# Fitting a minibinder to the methylase RsmC

The target is RsmC, a 16S rRNA methylase from Actinomycetes, and the starting design is a 71-residue helical minibinder. Every structure and binding effect described here is a computational prediction, not a measurement.

Target sequence: MIDISVDSTAYQFTVSSGVFSANRLDPGTAVLFRKAPRPGRGVFLDLGCGYGPISCVFAHQSPKVTMYAVDVNERALELVHENALALGVTDRVIAAKPDDVPADVVFDGIYSNPPIHVGKEALHEMLLRWLPRLGPDAEAWLVVARHLGGDSLRDWLVAQGWSAEKHASQKGYRILKVGRAETE

Starting design: MTKAEEAAAFRAEIDALTAELDRQPPSEEVRRRLLRLARRIYRFRRRPGVSALAGRPTLKRLDFAMQRATQ

The binder lays its second and third helices against a target helix and the loop that follows it. On the second helix, R39, R43 and R46 form salt bridges with the target's E82, E78 and E74, respectively, while Y42 rests on L77, E78 and H81. On the third, L62 and M66 cover the target's L85, and R56, L59, K60 and D63 meet the loop from G88 to D91.

Each round mutates the best design so far, called the reference. Mutated positions always belong to the binder.

## 1. Y to F at position 42

Y to F at position 42 probably leaves the binder holding the target less tightly, by prediction. The tyrosine lies against the target's L77, E78 and H81, whereas the variant cannot be placed with confidence. Only a hydroxyl is removed, and the starting contacts do not explain its importance.

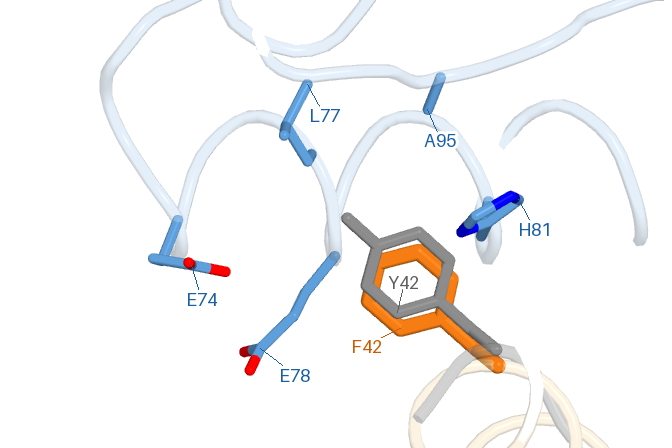
Y to F at position 42 near the target's L77, E78 and H81, with the old side chain gray, the new one orange and target residues blue. Only one of the repeated predictions is pictured each time, with dashes for its possible hydrogen bonds; only those that persist from model to model count as bonds in the text.

## 2. R to I at position 45 and R to L at position 56

As I read the prediction, R to I at position 45 with R to L at position 56 is a large loss for binding. R45 has no lasting contact, but R56 pairs with the target's D91, which leucine cannot do. The variant has no reliable pose, and neither mutation can be blamed alone.

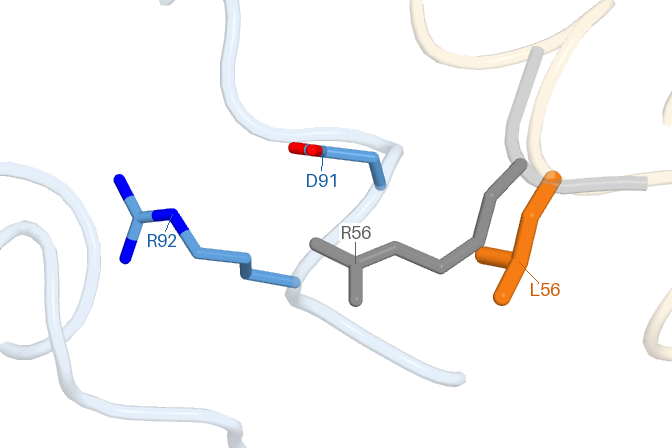
R to L at position 56 beside the target's D91 and R92, with the variant laid onto the earlier pose.

## 3. D to N at position 63

For D to N at position 63, the predicted binding verdict is favorable. The aspartate hydrogen-bonds to the target loop but holds a negative charge close to its D91. Asparagine bonds to the backbone of G88 and T90 and to the side chains of T90 and D91. A neutral amide of the same size likely turns repulsion into attraction. This variant becomes the reference.

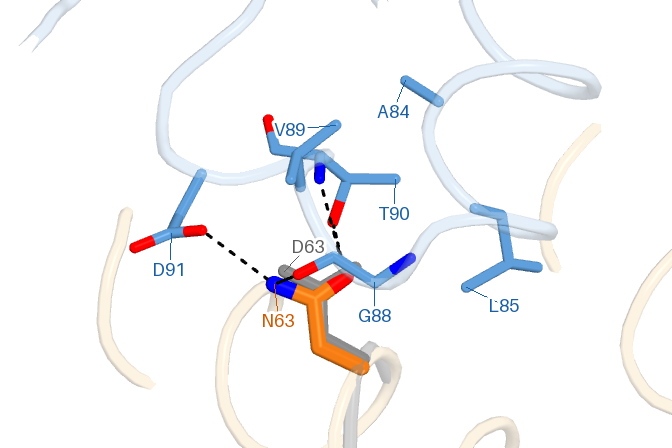
D to N at position 63 against the target's G88, V89, T90 and D91.

## 4. R to N at position 39 and N to L at position 63

The variant with R to N at position 39 and N to L at position 63 looks, in the model, like a far worse binder than the reference. It gives up both the charge that pairs with the target's E82 and the amide that bonds to the loop. No trustworthy pose emerges, and either change could be responsible.

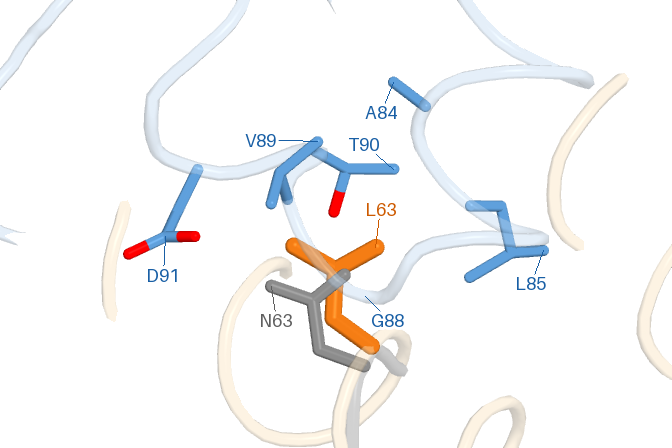
N to L at position 63 near the target's G88, T90 and D91, with the variant laid onto the earlier pose.

## 5. L to G at position 59

Placed in the reference, L to G at position 59 shifts predicted binding very unfavorably. The leucine sits against the target's T90 and D91, with a backbone hydrogen bond to T90. With glycine the placement becomes uncertain, perhaps because packing is lost and the third helix loosens.

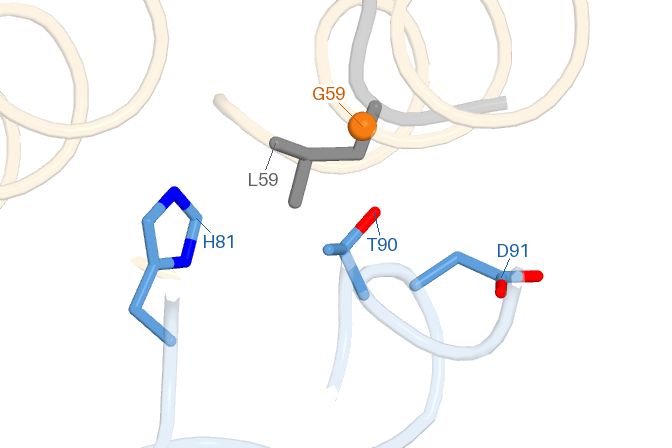
L to G at position 59 near the target's H81, T90 and D91.

## 6. N to Q at position 63

It would seem that N to Q at position 63 leaves predicted affinity much lower. Glutamine keeps the amide that bonds to the target's G88, T90 and D91, yet no convincing complex forms. Its extra methylene probably carries that group past its partners.

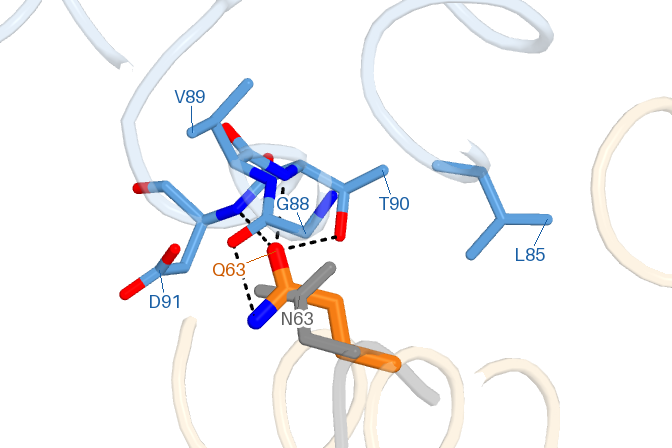
N to Q at position 63 beside the target's loop from G88 to D91.

## 7. R to I at position 39

R to I at position 39 is expected to leave the binder holding the target far less tightly. Isoleucine cannot replace the salt bridge to the target's E82, and the pose is left in doubt. This side of the target helix is acidic, so a long, basic side chain plausibly suits it better than a short, nonpolar one.

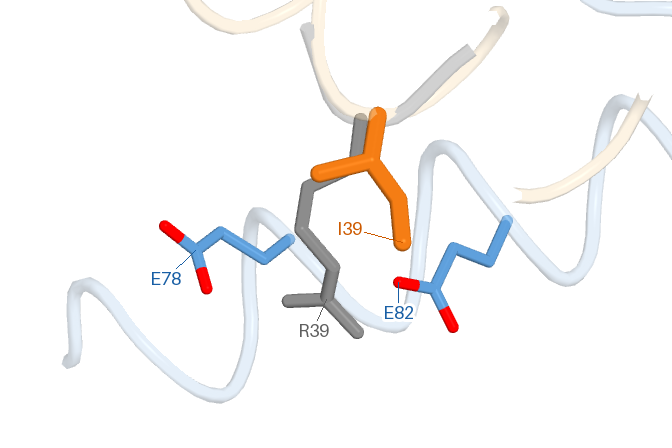
R to I at position 39 near the target's E78 and E82, with the variant laid onto the earlier pose.

## 8. A to S at position 38

To my eye, A to S at position 38 is a predicted gain for binding. Serine keeps the backbone hydrogen bond to the target's H81 but gives up alanine's contact with L85.

Elsewhere, the binder's Q67 gains a bond to the target's A86 backbone, and R46 no longer crowds the like-charged K97. R56 trades its salt bridge with D91 for a bond to that residue's backbone, while L59 loses its bond to T90. The benefit may come from this general resettling. S38 is carried forward.

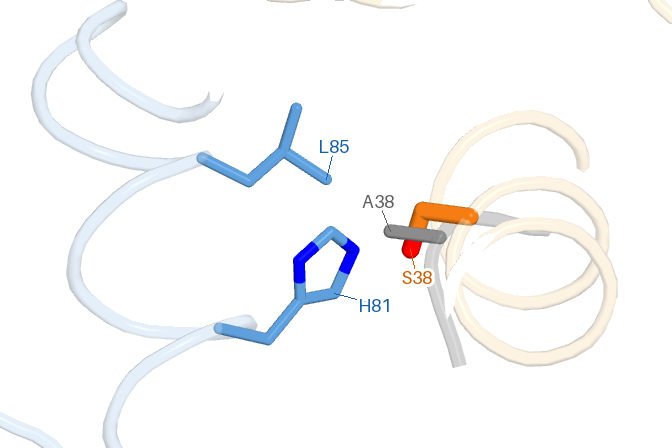
A to S at position 38 beside the target's H81 and L85.

## 9. N to Y at position 63 and M to L at position 66

For N to Y at position 63 with M to L at position 66, the computed verdict is strongly unfavorable. A bulky ring replaces the amide at the target loop, and a branched side chain replaces the flexible methionine on the target's L85. The variant finds no dependable pose. Crowding at the loop is plausible, but the effects cannot be separated.

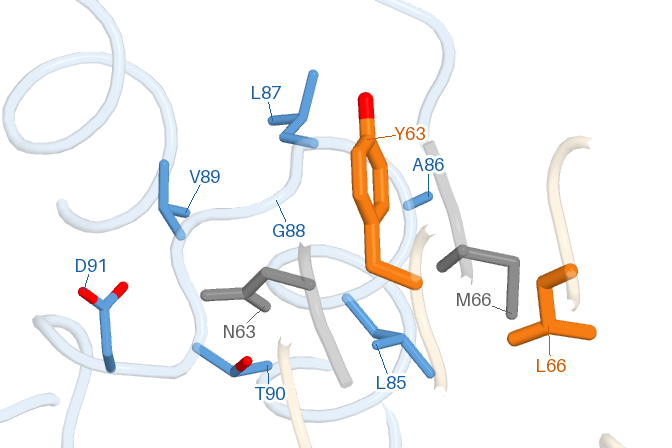
N to Y at position 63 and M to L at position 66 along the target's L85 to D91.

## 10. R to K at position 56

The variant with R to K at position 56 looks like a better binder than the reference in the prediction. Lysine retains the positive charge and the hydrogen bond to the backbone of the target's D91, without arginine's packing against it. The contacts offer no clear reason for the gain. K56 joins the reference.

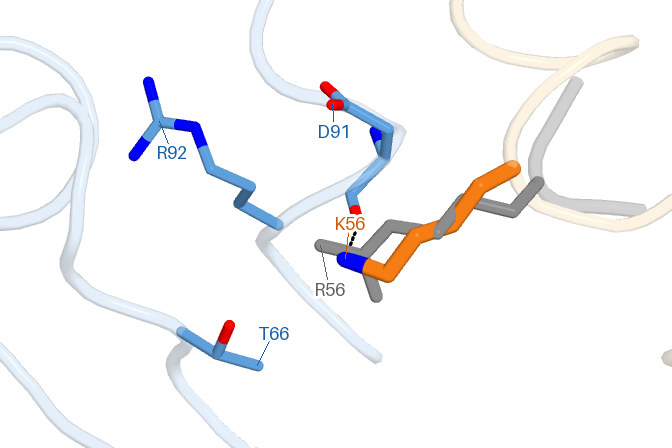
R to K at position 56 near the target's T66, D91 and R92.

## 11. L to G at position 53

Introduced into the reference, L to G at position 53 shifts modelled binding unfavorably. Neither residue holds a contact with the target, although the binder's K56 now leans on the target's D91. The cost may be internal, with glycine slackening the loop that leads into the third helix.

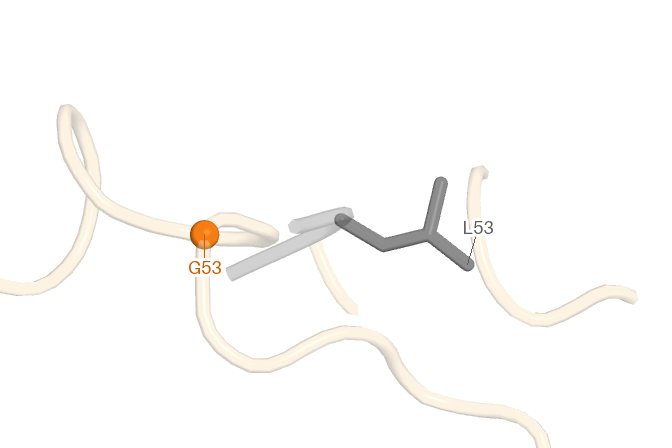
L to G at position 53, with the old binder laid onto the new pose and no target residue close enough to draw.

## 12. S to G at position 38

It appears that S to G at position 38 leaves computed affinity lower. The backbone bond to the target's H81 survives, and the binder even adds contacts, from L35 to L85, R43 to E78 and N63 to V89. These do not account for the loss, which may reflect glycine's poor support of a helix.

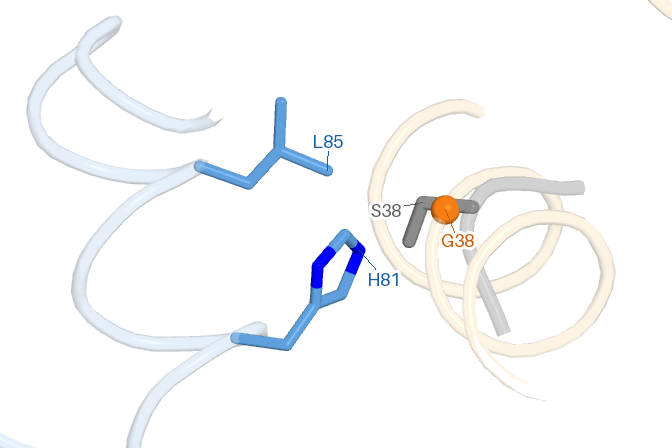
S to G at position 38 beside the target's H81 and L85.

## 13. R to K at position 61

R to K at position 61 probably leaves the modelled binder holding the target about as tightly. Neither side chain engages the target, and the charge on the third helix is conserved. The reference keeps R61.

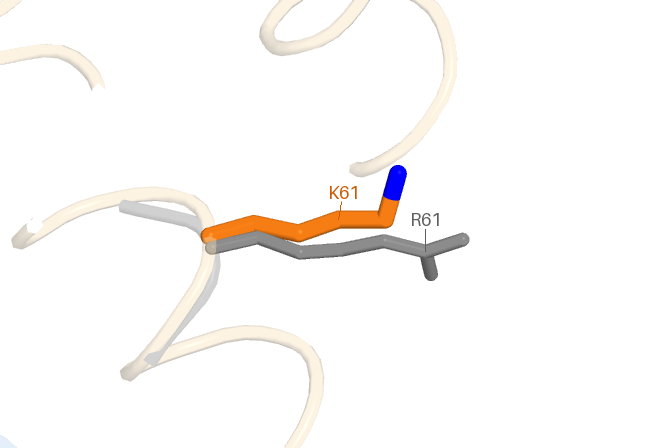
R to K at position 61, with no target residue close enough to draw.

## 14. L to Y at position 62

The way I see it, L to Y at position 62 is a large predicted loss for binding. Leucine makes a nonpolar contact with the target's L85, whereas the tyrosine variant has no well-defined placement. The larger, polar-tipped ring may not fit there.

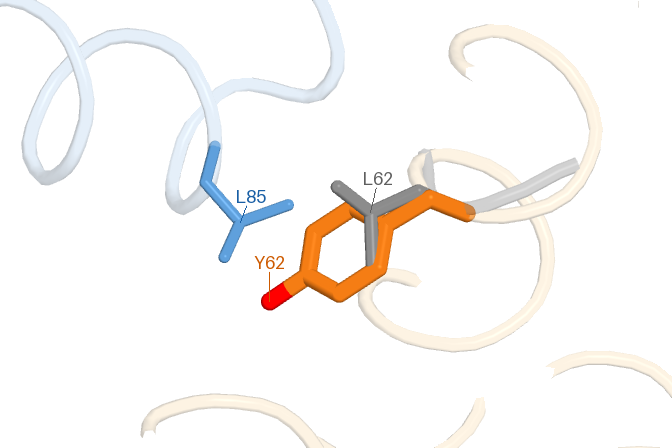
L to Y at position 62 beside the target's L85, with the variant laid onto the earlier pose.

## 15. L to A at position 59

For L to A at position 59, the modelled verdict is strongly unfavorable. Alanine still touches the target's T90 and D91 and restores the backbone bond to T90. The binder's Y42 gains a bond to the E78 backbone, but R39 loses its salt bridge to E82. Since alanine favors helices, this result and round 5 together suggest that leucine's bulk is what matters.

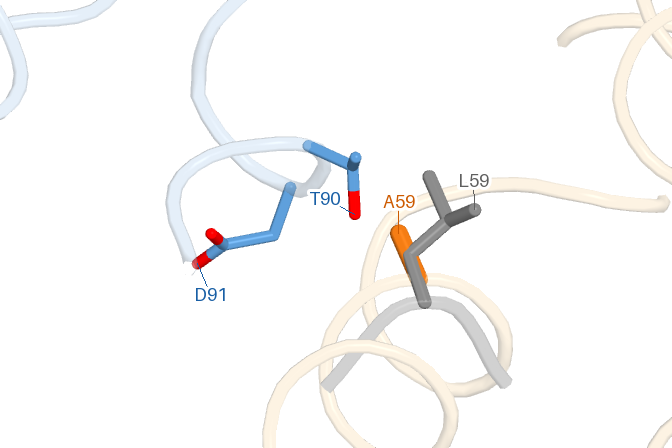
L to A at position 59 against the target's T90 and D91.

## 16. N to Q at position 63

The variant with N to Q at position 63, now alongside S38 and K56, is predicted to be a far worse binder than the reference. Asparagine's bonds to the target's G88, T90 and D91 again give way to an uncertain pose, which supports a strict limit on side-chain length.

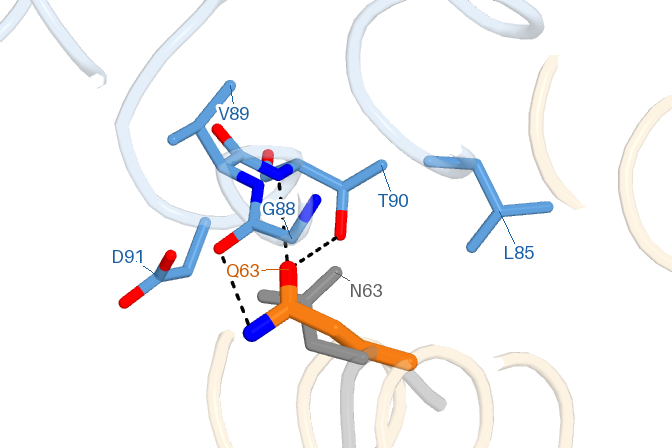
N to Q at position 63 near the target's G88, T90 and D91.

## 17. R to N at position 46

Placed in the reference, R to N at position 46 shifts expected binding unfavorably. Here the arginine bridges to the target's E74 and D100, despite lying near K97. Asparagine only grazes A95 and D100. The lost salt bridges apparently outweigh any relief from repulsion.

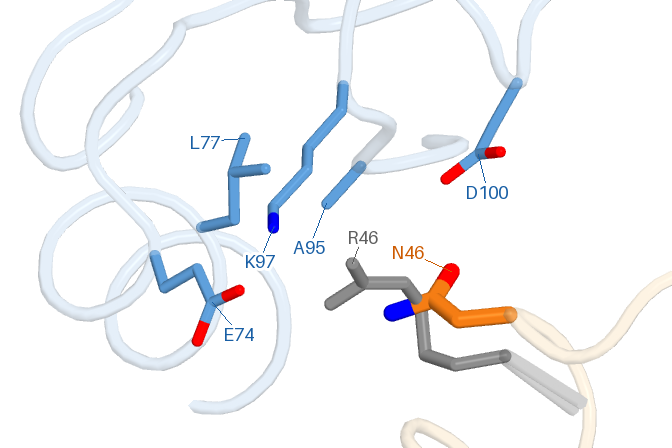
R to N at position 46 among the target's E74, A95, K97 and D100.

## 18. L to R at position 35 and Y to F at position 42

It would seem that L to R at position 35 with Y to F at position 42 leaves predicted affinity higher. Position 35 only brushes the target's E82 and L85, before and after. F42 loses the hydrogen bond that tyrosine makes to E74 in the reference, but keeps its packing and reaches A95. The binder's S38 adds a side-chain bond to H81, while the salt bridges from R39 to E82 and R46 to D100 disappear.

Phenylalanine alone fares worse in round 1, in a different background, and R35 is never tested alone, so the credit belongs to the pair. Both are kept.

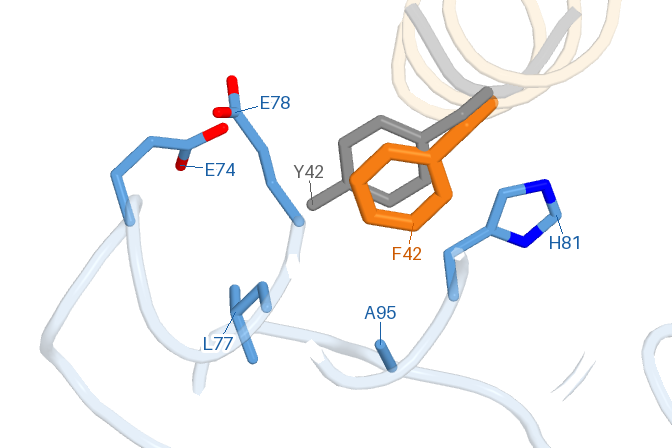
Y to F at position 42 against the target's L77, E78, H81 and A95.

## What the target wants from a binder

The best design is that of round 18, which carries R35, S38, F42, K56 and N63. It has a confidently modelled interface and is predicted to bind far better than the starting design.

Final design: MTKAEEAAAFRAEIDALTAELDRQPPSEEVRRRLRRLSRRIFRFRRRPGVSALAGKPTLKRLNFAMQRATQ

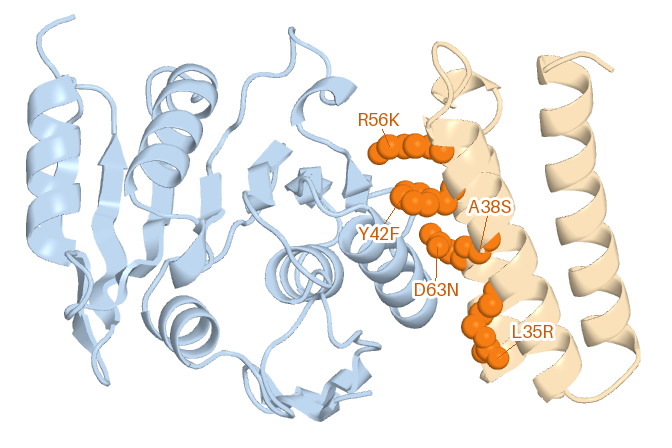
The final complex, with the target pale blue, the binder pale orange and side chains that differ from the start as orange spheres.

At the target's G88 to D91 loop, the predictions favor a short, neutral amide at binder position 63, leucine at 59 and lysine at 56, with K60 and Q67 adding contacts nearby. Over the target's L85 they favor leucine at 62, accompanied by M66. Along the target helix they favor serine at 38 beside H81 and an aromatic ring at 42, with phenylalanine supported only in the company of R35. R43 and R46 supply positive charge for the target's E78 and E74, and R39 appears worth keeping even though its salt bridge is absent from the final model.

The predictions argue against negative charge or extra length at 63, a small residue at 59, tyrosine at 62, and the neutral replacements tried at 39 and 46. They also disfavor glycine at 38 and at 53, even though position 53 makes no lasting contact with the target.